# Tuning a minibinder against UPF0250 protein H0U71_04335

The target is UPF0250 protein H0U71_04335, from Gammaproteobacteria. Its binding site lies mainly across a set of β-strands that expose both hydrophobic and positively charged side chains.

Target sequence: MYEGNGIGFEFPCIFPIKVMGKNNVEFEIRILAIIRKHSPDLGEAAIKIRHSKAGTYMSITAMIPAKSKEQLDEIYQELTSEKLVLMVL

Starting minibinder, 90 residues: DEALRKAIKIALKALIRVAEEPEKPVKLTIEADKPEDAEFLKLMLEEGLELLKNGQPIFAPGGKLYSALYKVKNESIRVDGNKVYMEVEN

The predicted pose of the binder on its target:
Amino acid sequence: MYEGNGIGFEFPCIFPIKVMGKNNVEFEIRILAIIRKHSPDLGEAAIKIRHSKAGTYMSITAMIPAKSKEQLDEIYQELTSEKLVLMVL
Amino acid sequence: DEALRKAIKIALKALIRVAEEPEKPVKLTIEADKPEDAEFLKLMLEEGLELLKNGQPIFAPGGKLYSALYKVKNESIRVDGNKVYMEVEN
Repeated sequence: MYEGNGIGFEFPCIFPIKVMGKNNVEFEIRILAIIRKHSPDLGEAAIKIRHSKAGTYMSITAMIPAKSKEQLDEIYQELTSEKLVLMVL
Repeated sequence: DEALRKAIKIALKALIRVAEEPEKPVKLTIEADKPEDAEFLKLMLEEGLELLKNGQPIFAPGGKLYSALYKVKNESIRVDGNKVYMEVEN
């Protein structure tokens, strides 16, 4: 359904991953380390940060220069197993 | 943290349930334990809506959730205290 529901992936492509958790340095450092492990060519311009209204929580958006579905799957698997992560989109 | 993870699950379950109904637009209210948890839910929903509006392909992980999110009316998400309000089109 969902592979047939969306546009087929053409790699390479720029793929946004959004990761949410508490707004603290530990979260930010850990998430960026995970992402850069699988996408070492990720520059600082590819990272956007948004905060909840009171600043308690943050969302990190990484525009991944993705080379394959396998690369993306590895990033998502590691992010979803990370205890600091409240949500991955 | 545990209360927030519970609120996230409740929000996702509620959205999926409403999106599967072939009825008129619905107003949905989700109650969190505390105001900052409600603000997280708003952040999460808005981030999801942004992906959908920008044509993000729907991935197999959580596919029903992403399909439900596109039914949330743009700019309808409001937080008041510990409650999140939104309009869902069906």

The binder's second helix lies across these strands, meeting hydrophobic target residues such as Met20, Tyr57, Leu86 and Met87 alongside the basic Lys18 and Arg50. All structures and binding outcomes here are computational predictions, not measurements. Each variant is a mutation of the best binder so far, called the reference, which is initially the starting design.

## 1. Variant E36W

The predicted outcome of E36W is no real change in binding. Glu36, in the binder's second helix, rests against target Thr56 and Tyr57, and tryptophan does the same. This suggests that the contact does not require a negative charge. The reference keeps Glu36.

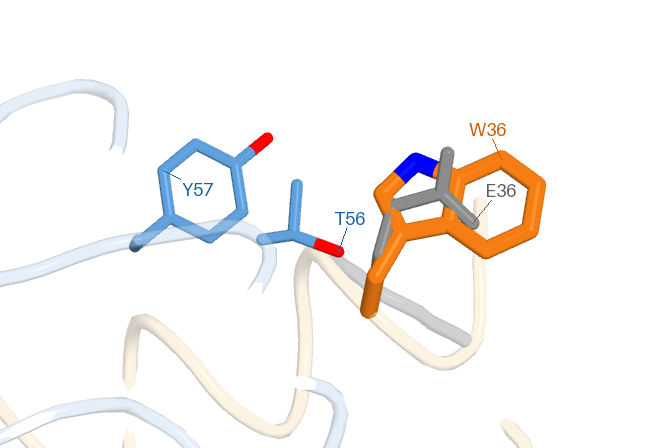
E36W beside target Thr56 and Tyr57, with the old side chain gray, the new one orange and target residues blue. In every panel, a dashed line is a polar contact in that particular model; the text goes by what most predictions agree on, which may be fewer bonds.

## 2. Variant E47Y

With E47Y, the result is a looser predicted binder than the reference. Glu47, in the second helix, forms salt bridges with target Lys18 and Arg50 while touching Met20 and Ser59. Tyrosine contacts all four residues but, being neutral, forms neither bridge. Packing alone apparently cannot replace the charge pairing, and Glu47 stays.

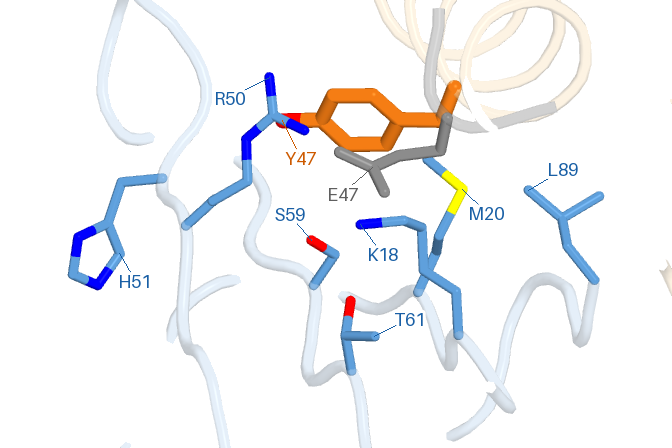
E47Y among target Lys18, Met20, Arg50 and Ser59.

## 3. Variant E39D

Compared with the reference, E39D is judged equivalent in predicted binding. Glu39 of the second helix leans on target Lys53. The shorter aspartate instead hydrogen-bonds to target Ser52 and the backbone of Lys53 and Ala54. Other contacts come and go, with no net benefit, so the mutation is not kept.

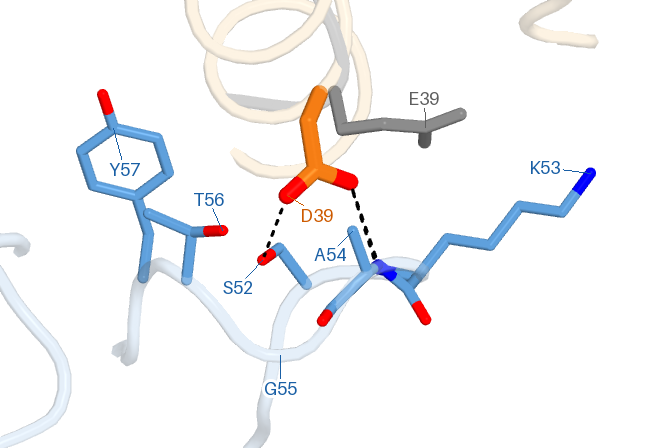
E39D near target Ser52, Lys53 and Ala54.

## 4. Variant D37I

The expected consequence of D37I is preserved binding. Asp37, also in the second helix, hydrogen-bonds to target Tyr57, whereas the nonpolar isoleucine only grazes it. The bond may be worth little, or gains elsewhere may offset it, such as a salt bridge from binder Glu50 to target Lys48. The reference is unchanged.

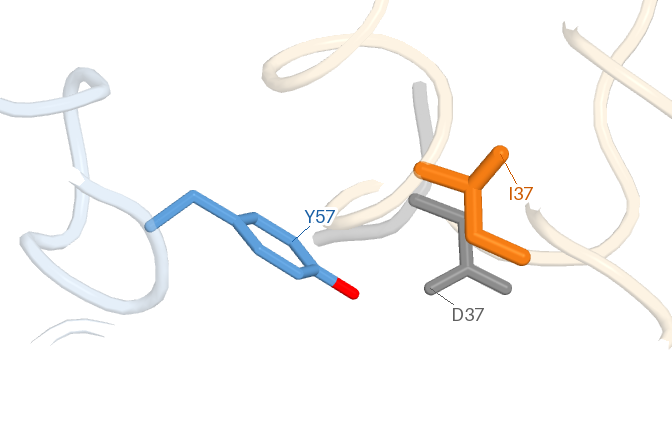
D37I beside target Tyr57.

## 5. Variant Y66F

The outcome of Y66F is essentially unchanged predicted binding. Tyr66, in the binder's third strand, lies against target Leu89. Phenylalanine lacks the hydroxyl and makes no consistent contact with the target, so this interaction seems dispensable in the starting design. Tyr66 remains.

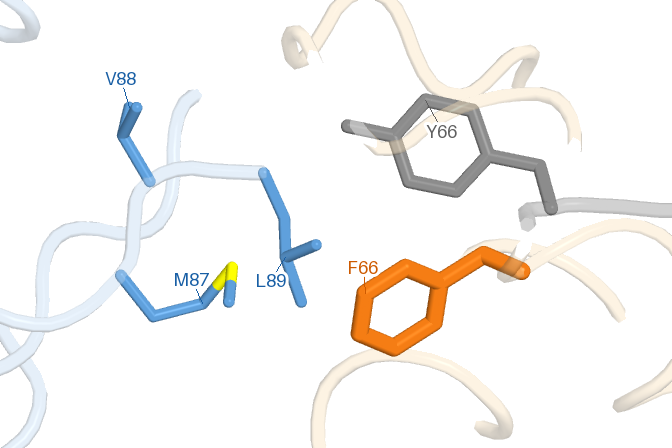
Y66F with target Met87, Val88 and Leu89.

## 6. Variant R5Q

The mutation under evaluation is R5Q, and the resulting binder is modelled to be as tight as the reference. Arg5, in the first helix, hydrogen-bonds to the backbone of target Lys83 and Val85 and touches Leu86. Glutamine loses those bonds and merely brushes Leu86, while binder Ile8 picks up a contact with target Met87. The reference keeps Arg5.

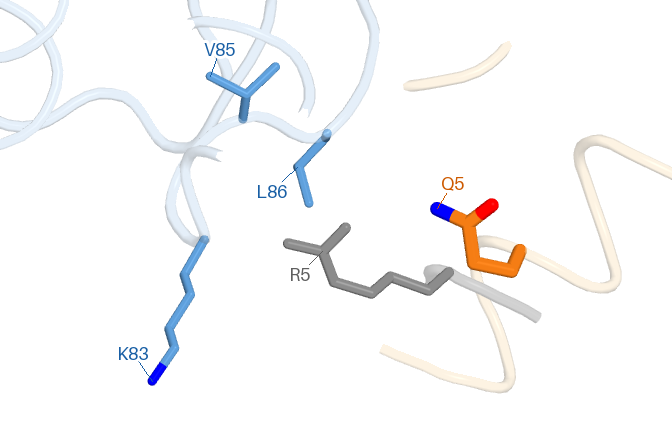
R5Q near target Lys83, Val85 and Leu86.

## 7. Variant R5K

Set against the reference, R5K has equivalent computed binding. Lysine preserves the positive charge but holds none of arginine's contacts with the target. Together with R5Q, this suggests that the backbone hydrogen bonds of binder Arg5 contribute little or are easily compensated. The mutation is not adopted.

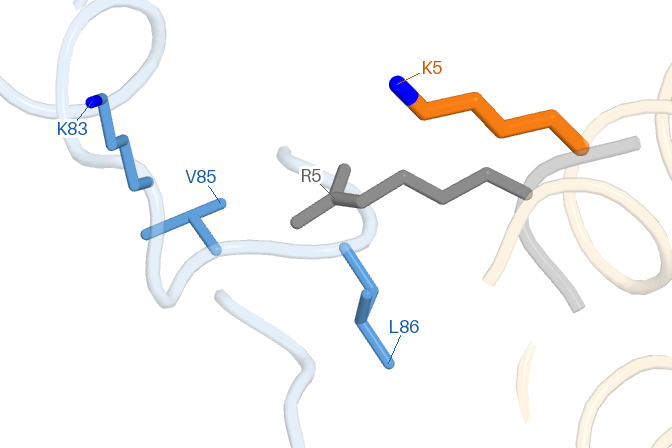
R5K near target Lys83, Val85 and Leu86.

## 8. Variant F40W

The predicted consequence of F40W is greatly weakened binding. Phe40 projects from the second helix onto target Met20, Tyr57 and Leu86. Tryptophan keeps these partners and adds Met87, so its contacts alone do not explain the loss. One possibility is that the larger indole ring fits this hydrophobic patch poorly. Phe40 is retained.

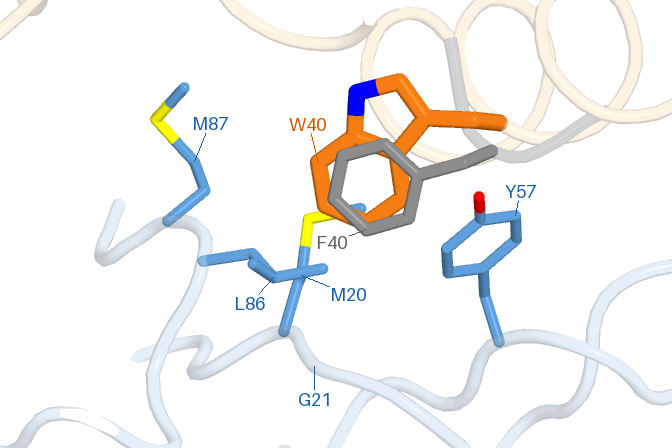
F40W among target Met20, Tyr57, Leu86 and Met87.

## 9. Variant F59R

The outcome of F59R is a predicted gain in binding. Phe59, in the binder's second strand, contacts target Phe15, Leu72 and Tyr76. Arginine keeps Tyr76 and reaches Tyr2. Meanwhile binder Leu52 gains a backbone hydrogen bond with target Asn5, and binder Ala60 meets target Glu3. A flexible, charged side chain may help the target's N-terminal segment settle against the binder. This variant becomes the reference.

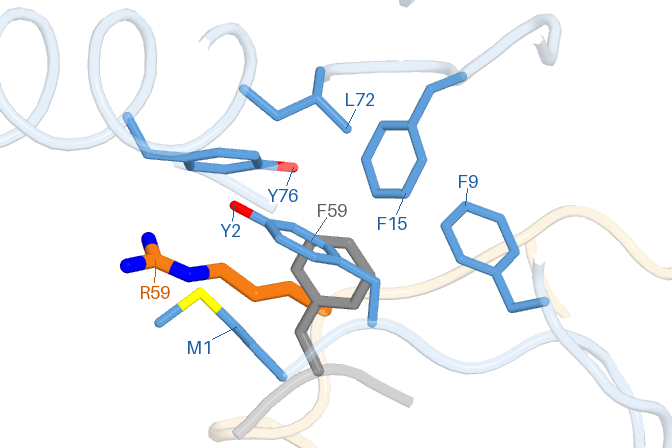
F59R with target Tyr2, Phe15, Leu72 and Tyr76.

## 10. Variant E36S

With E36S, the binder is expected to hold the target more loosely than the new reference does. Glu36 rests on target Thr56, but serine scarcely reaches Thr56 or Tyr57, and binder Arg5 also loses its contacts. Since tryptophan is tolerated here in the starting design, sufficient size probably matters more than charge. Glu36 stays.

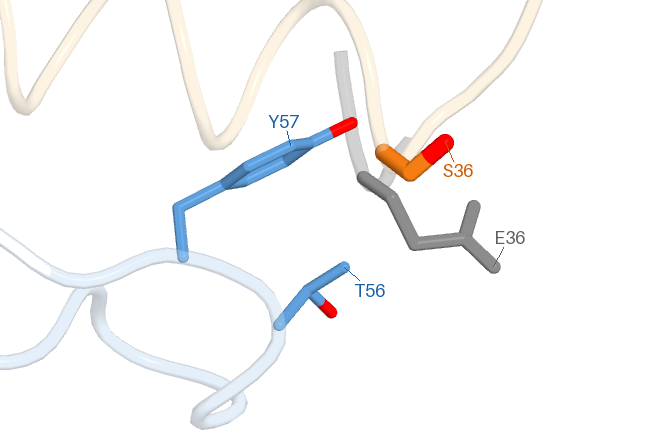
E36S beside target Thr56 and Tyr57.

## 11. Variant G62N

Compared with the reference, G62N is judged better in predicted binding. The position lies in a binder loop, where neither glycine nor asparagine makes a lasting contact with the target. The binder shifts, bringing its Leu12 against target Met87 while its Arg5 loses the hydrogen bonds to the target backbone. These contacts do not clearly explain the gain, though replacing a flexible glycine may alter the loop's preferred shape. The reference now carries F59R+G62N.

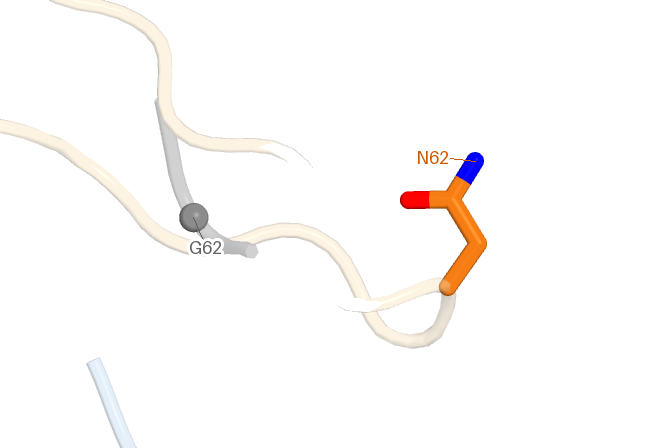
G62N, with the old binder laid onto the new pose and no target residue close enough to draw.

## 12. Variant S67A

The computed consequence of S67A is preserved binding. Ser67, in a binder loop, makes a backbone hydrogen bond with target Asn5. Alanine keeps this bond, so the serine hydroxyl appears unnecessary. With nothing gained, the reference stands.

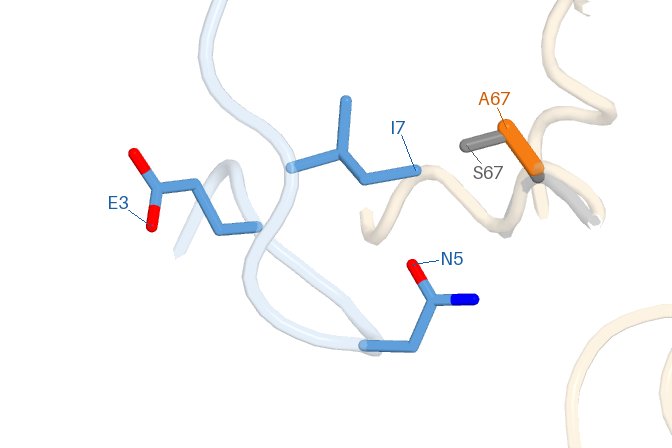
S67A near target Glu3, Asn5 and Ile7.

## 13. Variant R59K

The predicted outcome of R59K is no appreciable change in binding. Lysine lies against target Tyr76 just as arginine does. Both offer an aliphatic stem and a positive tip, which suggests that this strand position benefits from those shared features and has no special need for the guanidinium group. Arg59 is kept.

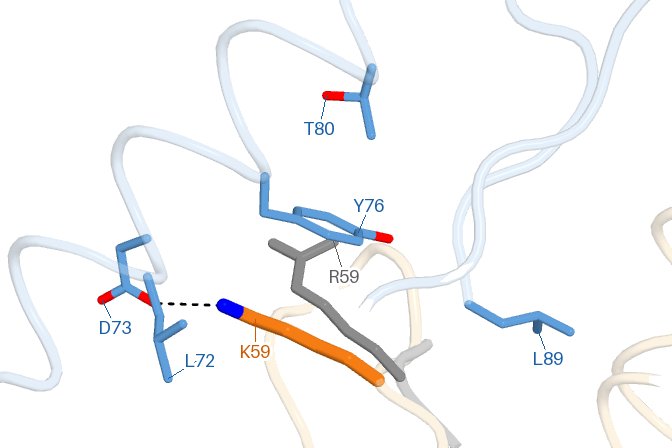
R59K with target Leu72, Asp73 and Tyr76.

## 14. Variant I58L

Here the mutation is I58L, and the result is as tight a predicted binder as the reference. Ile58, in the second strand, sits against target Leu89, as does leucine. This hydrophobic contact seems indifferent to where the side chain branches. Ile58 remains.

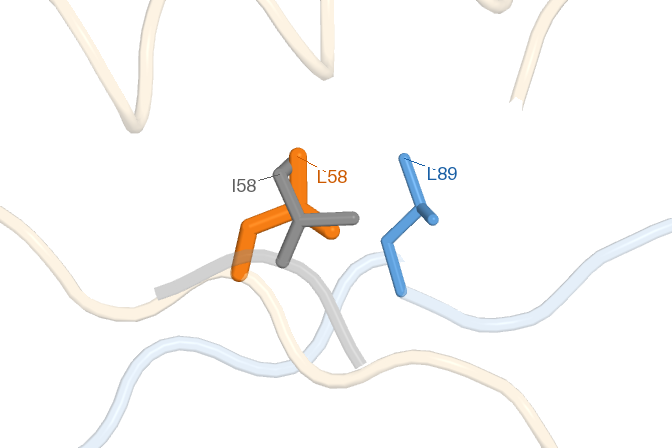
I58L beside target Leu89.

## 15. Variant I8V

Weighed against the reference, I8V has equivalent modelled binding. Ile8 of the first helix only skims target Leu86 and Met87, and the smaller valine skims Met87 alone. Trimming so marginal a contact apparently costs little. The reference keeps Ile8.

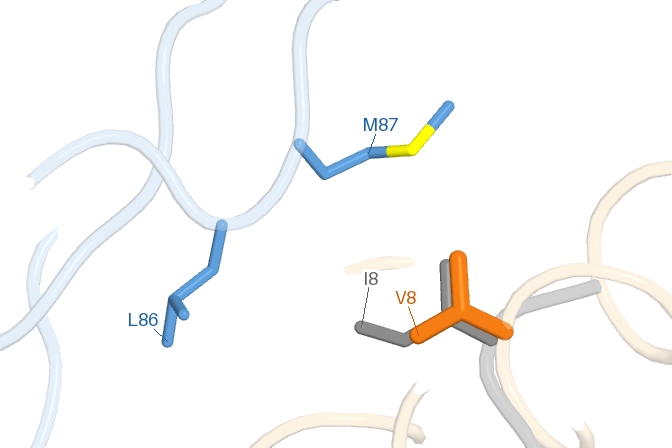
I8V near target Leu86 and Met87.

## 16. Variant A19T

The expected consequence of A19T is that binding is maintained. Ala19, in the first helix, makes only glancing contact with target Asn5. Threonine adds bulk and a hydroxyl but engages that residue no more closely. The mutation is not carried forward.

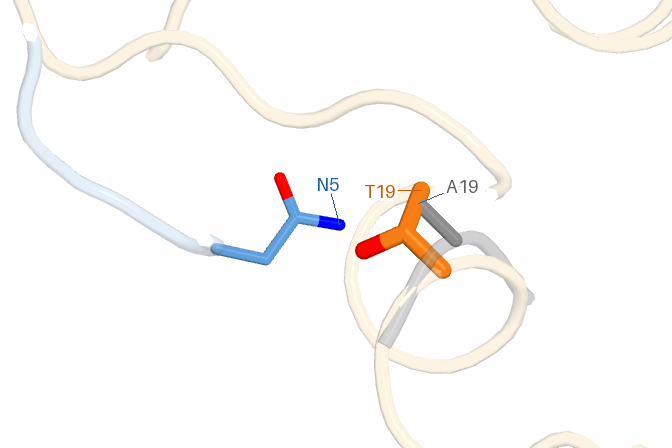
A19T near target Asn5.

## 17. Variant E50L

The outcome of E50L is a large loss of predicted binding. Glu50, in the second helix, forms salt bridges with target Lys18 and Lys48. Leucine can form neither, and in a shifted pose it only brushes target Phe15, Tyr76 and Leu89. As at binder position 47, a carboxylate seems important opposite these basic residues, and here it may also hold the helix in place. Glu50 stays.

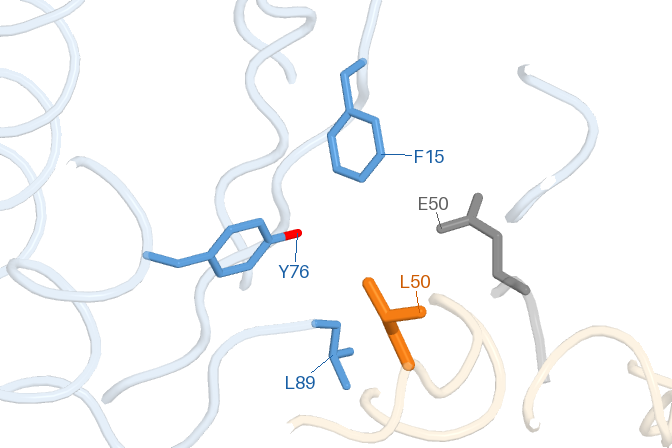
E50L with target Phe15, Tyr76 and Leu89, the old binder laid onto the new pose.

## 18. Variant L65K

With L65K, the binder is predicted to be as tight as the reference. Leu65, in the third strand, touches target Phe15 and shares a backbone-to-backbone hydrogen bond with target Gly4. Lysine gives up the Phe15 contact, and its backbone pairs with target Glu3 and Asn5 instead. Main-chain pairing may therefore matter more here than side-chain identity. Leu65 is retained.

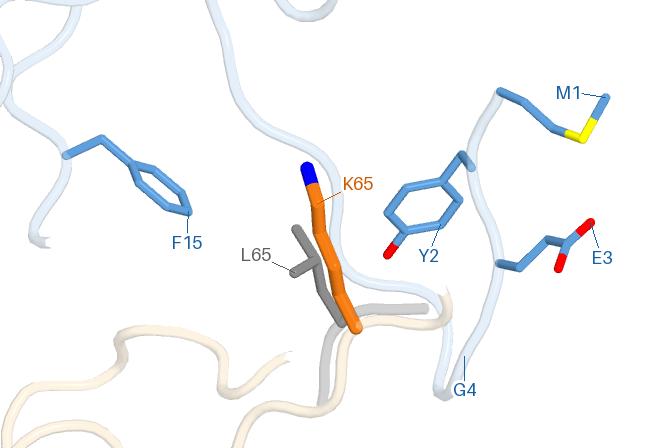
L65K near target Glu3, Gly4 and Phe15.

## The final design

The best design overall is F59R+G62N, whose predicted binding is far better than that of the starting minibinder.

Final sequence: DEALRKAIKIALKALIRVAEEPEKPVKLTIEADKPEDAEFLKLMLEEGLELLKNGQPIRAPNGKLYSALYKVKNESIRVDGNKVYMEVEN

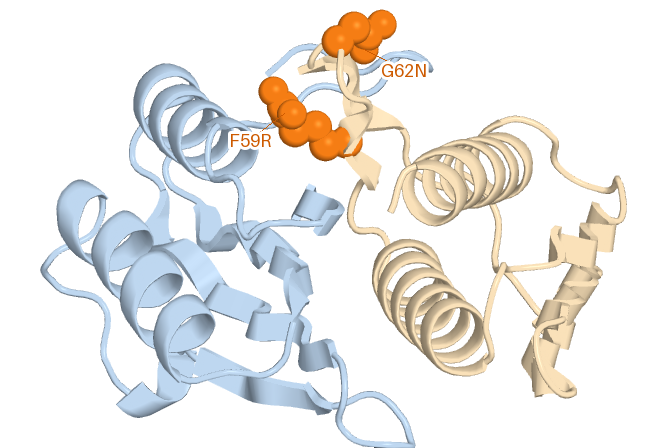
The final complex, with the target pale blue, the binder pale orange and the side chains of F59R+G62N as orange spheres.

## What the target wants from a binder

The predictions favor a helix that matches both kinds of chemistry on the target's strands. Binder Glu47 and Glu50 supply negative charge opposite target Lys18, Arg50 and Lys48, while binder Phe40 covers target Met20, Tyr57 and Leu86. Binder Leu43, Met44 and Leu51 extend the packing and Glu46 adds a salt bridge, although no variant tests them. At binder position 36, a side chain large enough to rest on target Thr56 appears preferable.

Beyond the helix, the predictions favor arginine or lysine at binder position 59, against target Tyr76, and asparagine over glycine at position 62, for reasons that remain uncertain. Binder residues 64 to 69 meet the target's N-terminal segment, partly through backbone hydrogen bonds, and the mutations tried at 65 and 67 are tolerated. So are those at binder positions 5, 8, 19, 37, 39 and 58, without predicted benefit.

The changes to avoid, according to the predictions, are replacing the glutamates at 47 or 50 with neutral, largely hydrophobic residues, enlarging Phe40 to tryptophan, and shrinking Glu36 to serine.